A binder for this site had to cover exposed hydrophobic side chains while also accommodating the acidic residues and open backbone groups beside them. The site, made of helices and their adjoining loops, belongs to a calcineurin-like phosphoesterase domain-containing protein from Dothideomycetes incertae sedis, and the binder was a nanobody.

Target sequence: MCLLGDIGLAKDEGLFIFLEKLLAGTPNLKIFYVMGNHEPYQISIQDTQSGFSAFEKSMTHQYDHRFILLDRKRFDSNETITVLGCTLWTSIMPSEILTVSSRLTDWNEIRGIKGWSVDDHLNAHKEDLTWLNQEVQKTNQTEPDRQIAILTYHSLATDPTANNSAHTGNDVKLGFVTDLSSQSCWTNPQVKLWAFGHNHYSCSYRDEANGKLVVSN

Starting nanobody: QVQLQESGGGLVQAGGSLRLSCAKSGRTFKNIVWGWFRQAPGKEREFVAAIMGKEGITNYADSVKGRFTILRDKGMNTAYLQMNSLEPEDTAVYYCAALPTDPGLTEYELFWGQGTQVTVSS

Folding the sequences together gives this model.
Amino acid sequence: MCLLGDIGLAKDEGLFIFLEKLLAGTPNLKIFYVMGNHEPYQISIQDTQSGFSAFEKSMTHQYDHRFILLDRKRFDSNETITVLGCTLWTSIMPSEILTVSSRLTDWNEIRGIKGWSVDDHLNAHKEDLTWLNQEVQKTNQTEPDRQIAILTYHSLATDPTANNSAHTGNDVKLGFVTDLSSQSCWTNPQVKLWAFGHNHYSCSYRDEANGKLVVSN
Amino acid sequence: QVQLQESGGGLVQAGGSLRLSCAKSGRTFKNIVWGWFRQAPGKEREFVAAIMGKEGITNYADSVKGRFTILRDKGMNTAYLQMNSLEPEDTAVYYCAALPTDPGLTEYELFWGQGTQVTVSS
């Protein structure tokens, strides 16, 4: 089971109770969890990371490592399949910030992420993307027979239909879609699957150029 | 409280240059997303240029790319629009916009200047 962000707030104990009930109620269920932009709402990124890390550690002891937090993390499912996961975030242009005031919630000190600036958001995107490219390149160089699945919260901009929807509307289409078409994390043939959570519509398609399976929701 | 005042507009011949300034007064902020917009008679206001972040990430309308440059001071009190190779189609009222983005803000408000006229004669 892949939970790809915006499942609940990390400040809410109910989120962790729900996650444990899923593990307890379903024998052998493995959960891959990617944090979205809402999980840290009303607390800090650091407190969110600490809360999820403590939960993962507790679930490792009680449920045989069946909960895996993917915060710039590699997990080898078996000898042939590697899972890479991170939030990814987005590249945001300043014109988009000036025209989309309702999307400023992430940076709101009360309703959004404590101490989280626009610069922190842009840096988080750069760091996640750099890590993802490095891990894919390293796997290609040292483990060329492995297959890679990438799990993120934010989506990529390689689907012509999604790109058209995200970029052709002139009333405040958001930059939640990043064009990754030139990045090694997309172009590397060992990457077979990319799944993402942040999308206002469900999709499942195979990229015609490279045969990668792209899945949302 | 924040107020924006544009200056540097005027009449210029085609091919000429102007530099617009936008002075911010009132509350001090460490981080501002600055923008320039323009409105020609009978047209809707359109985006021209914007700048944000410590590294100065910019974007421009296609119609002004390579001719216009947005700048700002490090103190976040002044933004500029350097306009080169001006064309008659650049004739408009130019508006400065500022959105403070400091960490810890509980509300976000976009501030606008009153506008400065730029007229490019052929």

All structures and outcomes here were computed from models of the interface, and none was measured. Residues are numbered sequentially along each chain, without an antibody numbering scheme. Every swap was made in the nanobody, and each design was compared with its parent, the best design up to that point.

The first design, K54N+L105S, changed two residues that used their backbones to hydrogen bond: K54 in CDR2 to target D119, and L105 in CDR3 to target E109. Predicted affinity was essentially unchanged, and the starting nanobody remained the parent. Both bonds survived, probably because they depended little on the side chains. An added hydrogen bond from N54 to target D119 brought no net benefit.

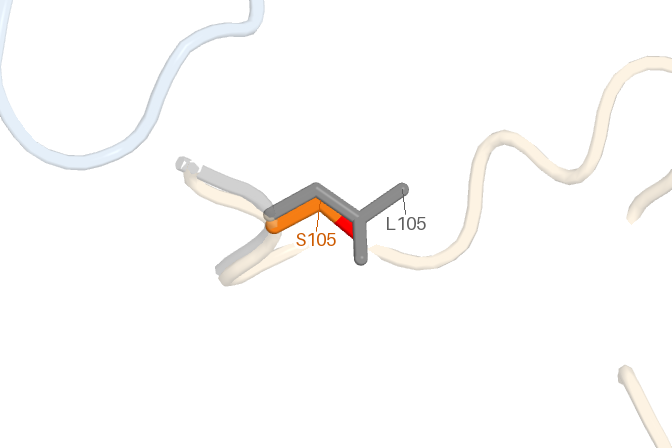
The L105S swap, with the old side chain gray and the new one orange; target residues, blue in close-ups, are too distant to appear here. Dashes in these pictures mark polar contacts in a single prediction; the description keeps to bonds found in a majority of the models.

A50V+I57V+L105A altered L105 along with two CDR2 residues: A50, which rested against target P94, and I57, which grazed target M93, P94 and L122. The result was a large predicted loss. No reliable binding arrangement emerged, so new contacts could not be read. Valine at 50 may have crowded the target proline, but the swaps were not separated.

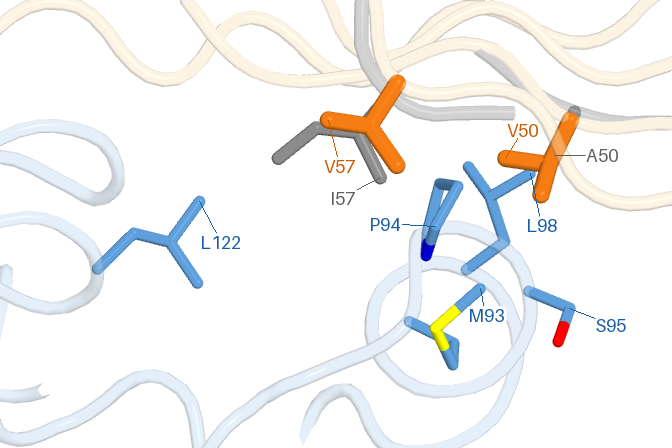
A50V and I57V laid onto the parent's pose, beside target M93, P94, S95, L98 and L122.

A50P replaced only the alanine lying against target P94. This design was predicted to bind far worse, and it could not be placed on the target with confidence. Proline removes a backbone NH and may have distorted the strand. Like valine, it is also bulkier than alanine in what may be a tight space.

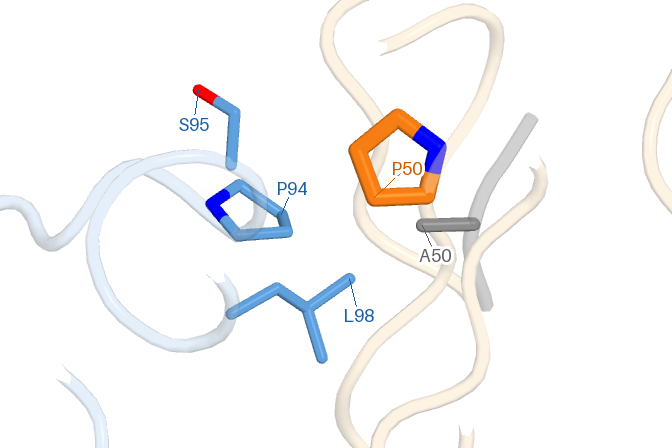
A50P with target P94, S95 and L98.

G35T added a side chain in CDR1, where glycine had only brushed target L98. Predicted affinity decreased. T35 and binder L99 now pressed against that leucine, while binder V33 and F37 lost contact with it. The threonine seemed to have disturbed an existing hydrophobic fit.

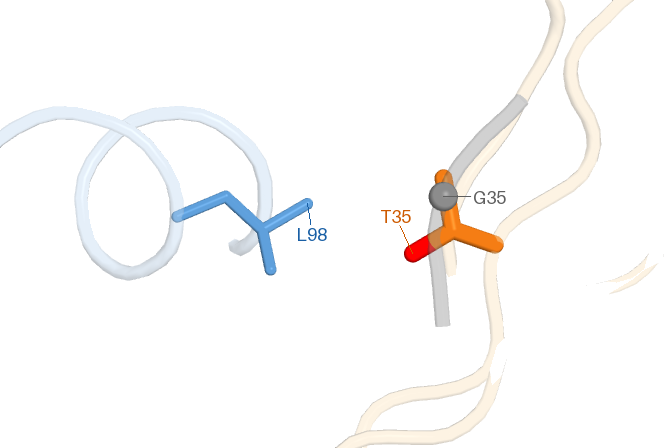
G35T next to target L98.

I57L moved the branch point of the side chain that skimmed target M93, P94 and L122. The design was expected to bind about as well as the parent and was not kept. Leucine sat more fully against all three residues, but the closer contact gave no predicted advantage.

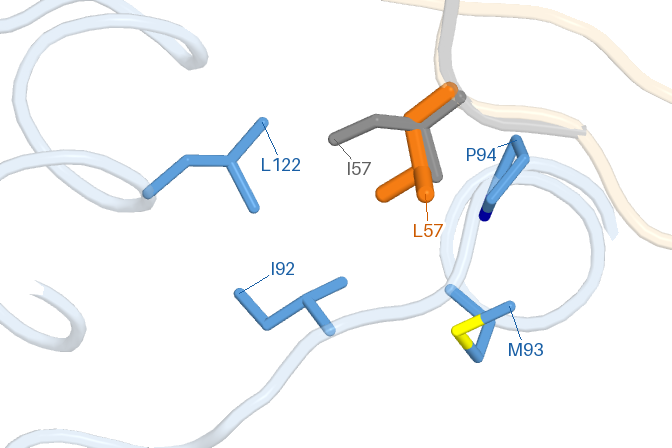
I57L with target I92, M93, P94 and L122.

I57A shortened the same lightly engaged isoleucine. Predicted affinity was lower. Alanine kept only a faint contact with target P94 and no longer reached M93 or L122. Together with the leucine result, this suggested that some hydrophobic bulk was useful at 57, with its exact shape mattering less.

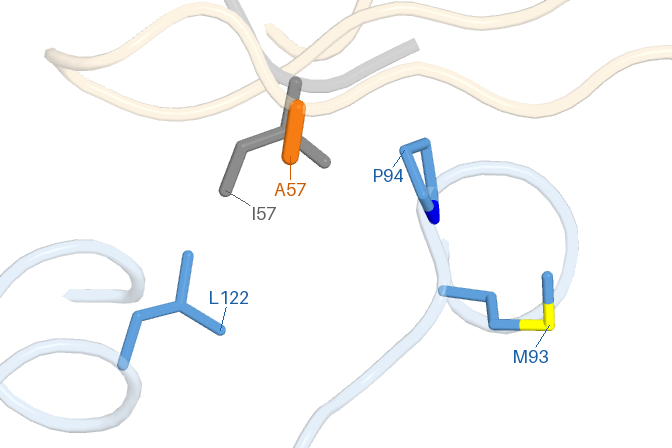
I57A with target M93, P94 and L122.

I51Y+E55F+Y108R spanned two loops. In CDR2, I51 hardly reached target P94 and E55 had no consistent partner. In CDR3, Y108 lay against target L104, W107 and N108 and hydrogen bonded to the W107 backbone. The combination was expected to be a weaker binder. Y51 stayed marginal and F55 met target D119 and L122, while R108 retained only the contacts with target W107. Lost aromatic packing at 108 was one plausible cause.

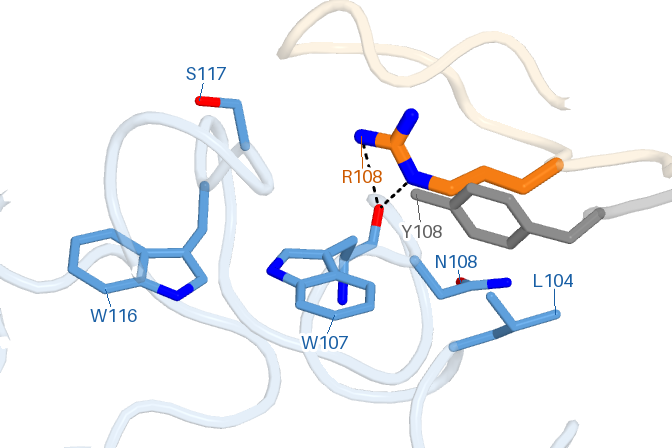
Y108R among target L104, W107, N108, W116 and S117.

G53Y+N59D changed a CDR2 glycine that grazed target D119 and an asparagine that lay along target M93, P94 and S95, hydrogen bonding to the serine's side chain and backbone. Predicted affinity increased, and this design became the parent. D59 kept the packing and the side-chain bond, while Y53 found no stable partner. Binder M52 reached target I92, and binder E55 reached target L122, though near the like charge of D119. A carboxylate may accept the serine's hydrogen bond more strongly, but the contacts did not clearly explain the gain.

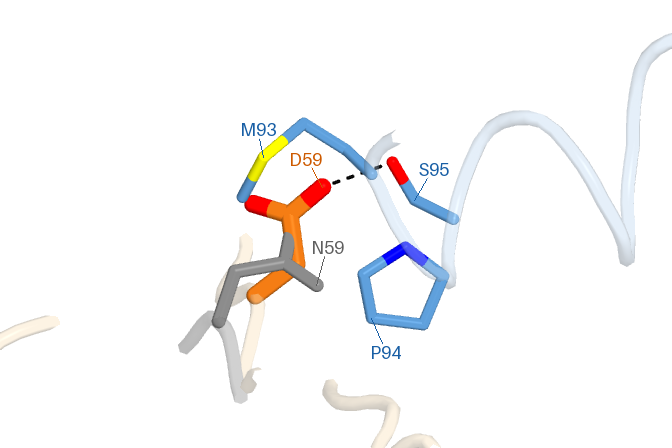
N59D beside target M93, P94 and S95.

M52A trimmed a CDR2 methionine that touched target I92, M93, P94 and V118. The design was predicted to bind better, and the swap was carried forward. A52 touched only target P94, but its neighbour Y53 now lay against target I97 and V118 and hydrogen bonded to the I92 backbone. The methionine had probably occupied space that the tyrosine could use to greater effect.

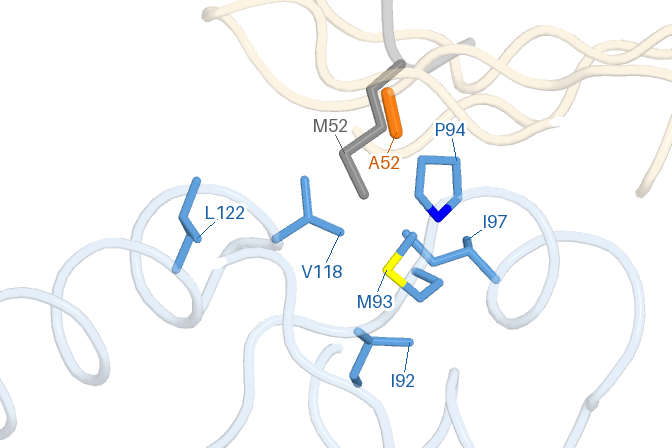
M52A with target I92, M93, P94, I97, V118 and L122.

I51M+P103R+T106P changed the marginal I51 and two CDR3 residues. P103 had rested on target S117, while T106 had touched target I110 and hydrogen bonded through its backbone to N108. A predicted gain followed, and all three swaps entered the parent. M51 remained peripheral, R103 lay against target G115 and formed a salt bridge with D120, and P106 took over from L105 the backbone bond to target E109. Binder Y108 moved its hydrogen bond to the backbone of target V118. Charge pairing and a stiffer loop could both have contributed.

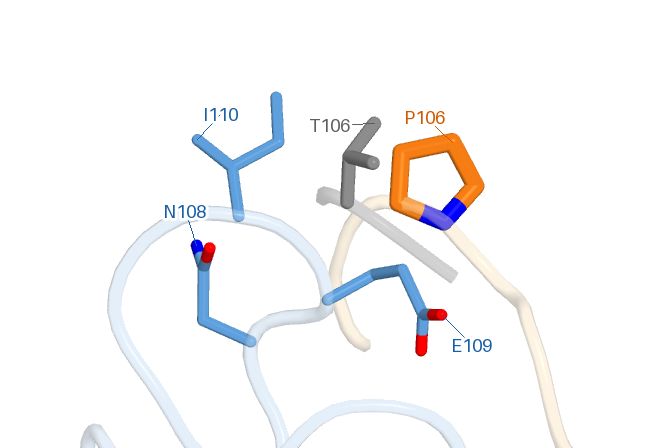
T106P beside target N108, E109 and I110.

R103Y exchanged the arginine that met target G115 and D120 for a neutral aromatic residue. This design was predicted to bind worse. Tyrosine still touched target G115, but the salt bridge disappeared, as did the backbone bond from binder P106 to target E109. Bulk alone apparently could not replace a positive charge facing the aspartate.

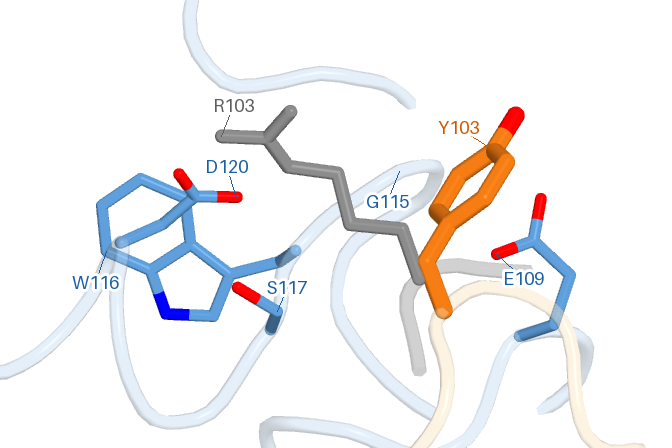
R103Y with target E109, G115, W116, S117 and D120.

E107D shortened a CDR3 acid that made only glancing contact with target N108. Predicted affinity stayed about level, and the parent was retained. Aspartate was just as loosely engaged, consistent with a position where side-chain length mattered little.

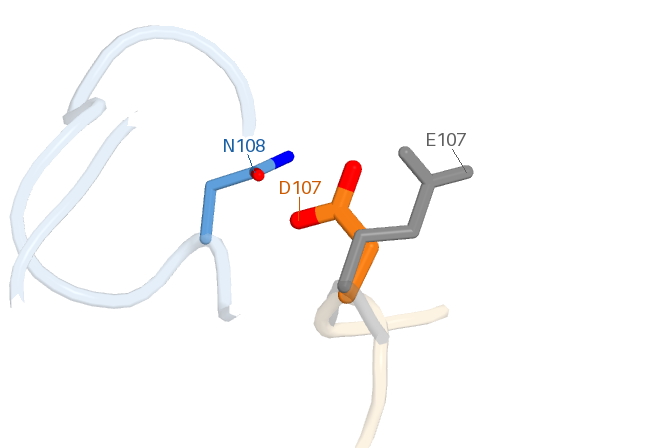
E107D near target N108.

D59N+R103M+L105R replaced the aspartate bonded to target S95, the arginine paired with target D120, and a leucine that now only skimmed target W107 and E109. Predicted affinity decreased sharply. N59 kept the serine bonds but left target P94, M103 could form no salt bridge, and R105 made a backbone bond to target W107. The backbone bonds from binder K54 and P106 were also lost. A positive charge at 105 did not appear to make up for the one at 103, although any of the swaps could have contributed.

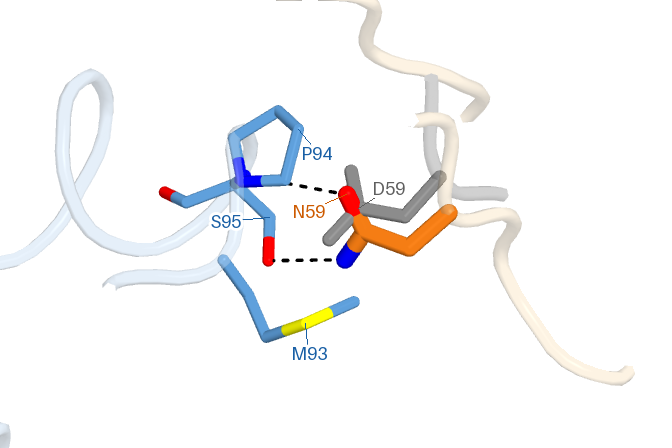
D59N with target M93, P94 and S95.

Y53G removed the ring that lay against target I97, V118, D119 and L122, along with its hydrogen bond to the I92 backbone. The outcome was a predicted loss. Glycine only brushed target D119 and L122, and no other contacts changed. This supported a direct contribution from the tyrosine once position 52 was small.

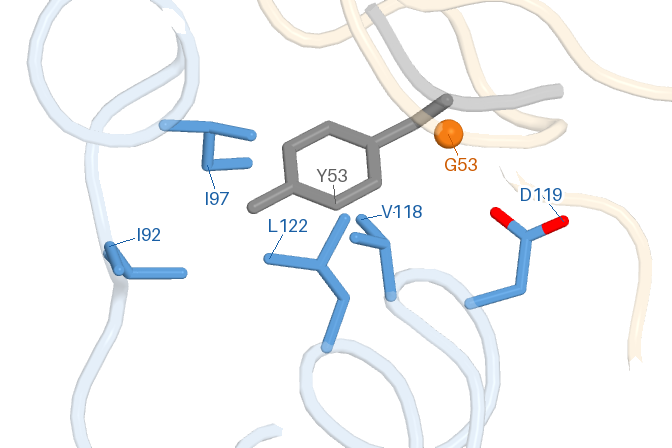
Y53G with target I92, I97, V118, D119 and L122.

A52L+Y53F+Y108G enlarged the alanine on target P94, deleted the hydroxyl of the tyrosine bonded to target I92, and stripped the side chain that engaged target W107 and V118. The design was expected to be a weaker binder. L52 still touched target P94, but neither F53 nor G108 held a lasting contact, and binder E55 lost a salt bridge to target K126. Leucine may have excluded the neighbouring ring much as methionine seemed to, though the other swaps offered explanations too.

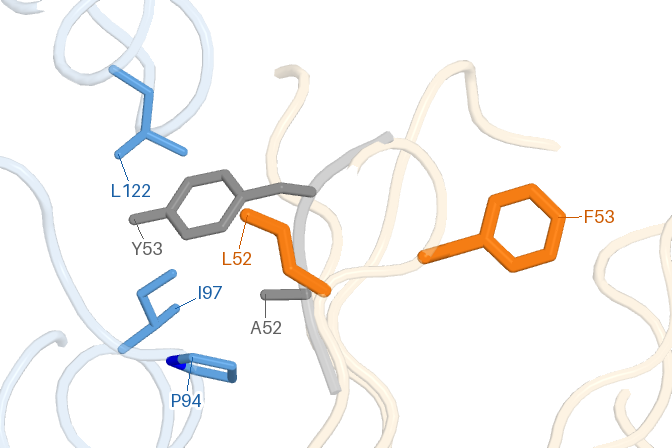
Y53F and A52L, with the parent laid onto the new pose, beside target P94, I97 and L122.

I57W+D59P changed two residues resting on target P94, of which D59 also touched target M93 and bonded to S95. Predicted affinity was far lower, and the modelling gave no dependable complex. Tryptophan may have been too large, while proline lacks aspartate's hydrogen-bonding side chain and could have bent the strand.

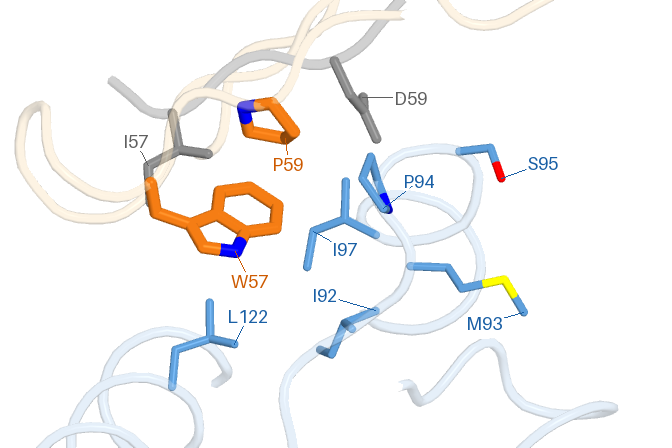
D59P and I57W with target I92, M93, P94, S95, I97 and L122.

Y53G+Y108P replaced two tyrosines, one seated among target I97, V118, D119 and L122, the other against target W107 and bonded to the V118 backbone. This design was predicted to bind much worse. G53 made only faint contacts, P108 met target L104 and N108 instead, and the backbone bond to target E109 passed from binder P106 to G104. The loss exceeded that of Y53G alone, suggesting a further cost from removing the second ring or constraining CDR3 there.

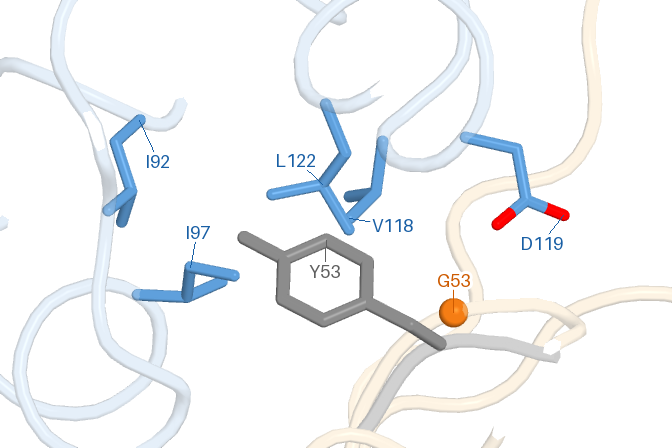
The Y53G swap of this pair, with target I92, I97, V118, D119 and L122.

V33I+D59G+G104N changed the CDR1 valine on target I97 and L98, the aspartate along target M93 to S95, and a CDR3 glycine grazing target E109. A large predicted loss resulted. I33 kept the valine's partners and N104 settled against target E109, but G59 gave up the serine bonds. Binder A52 also left target P94, and Y53 lost target I92 and I97. Removing the aspartate may have loosened CDR2 as a whole, though crowding by I33 could not be excluded.

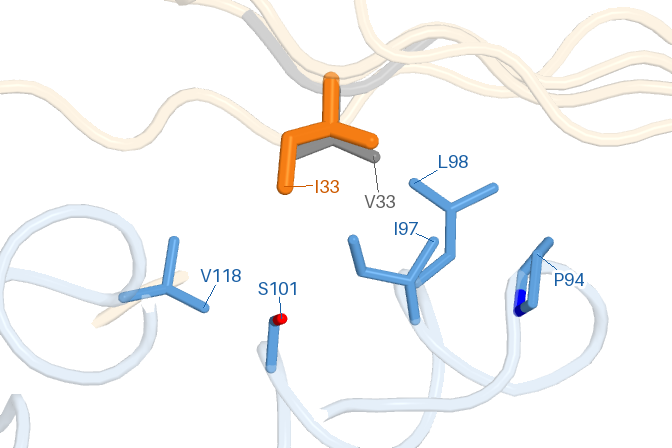
V33I with target P94, I97, L98, S101 and V118.

The best design overall carried I51M+M52A+G53Y+N59D+P103R+T106P. It was predicted to bind far better than the starting nanobody, and its interface was modelled with confidence.

Final nanobody: QVQLQESGGGLVQAGGSLRLSCAKSGRTFKNIVWGWFRQAPGKEREFVAAMAYKEGITDYADSVKGRFTILRDKGMNTAYLQMNSLEPEDTAVYYCAALPTDRGLPEYELFWGQGTQVTVSS

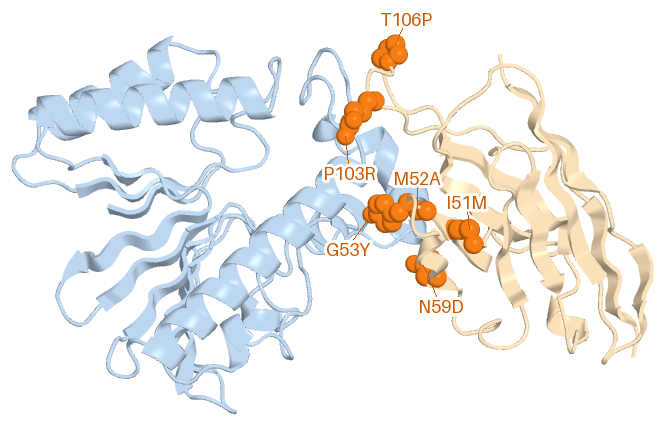
The final complex, with the target pale blue, the nanobody pale orange, and side chains that differ from the start as orange spheres.

The predictions favored a CDR2 fitted closely around target P94, with alanines at binder positions 50 and 52 and isoleucine or leucine at 57. The small residue at 52 appeared to let tyrosine at 53 reach target I97 and V118 and the I92 backbone. Aspartate at 59 hydrogen bonded to target S95, although its advantage over asparagine was never isolated. Nearby, binder V33, F37 and L99 covered target L98, and binder E55 paired with target K126.

In CDR3, the predictions favored arginine at 103 facing target D120 and, on the evidence of combined swaps, tyrosine at 108 against target W107. Proline at 106 supplied a backbone bond to target E109, but its separate value, like that of methionine at 51, remained unknown. The swaps to avoid, as modelled, were threonine at 35, proline at 50, truncation at 53 or 57, and loss of the positive charge at 103. Bulk at 52 beside the tyrosine was also disfavored, as were the combinations that put glycine or proline at 59 or removed the ring at 108.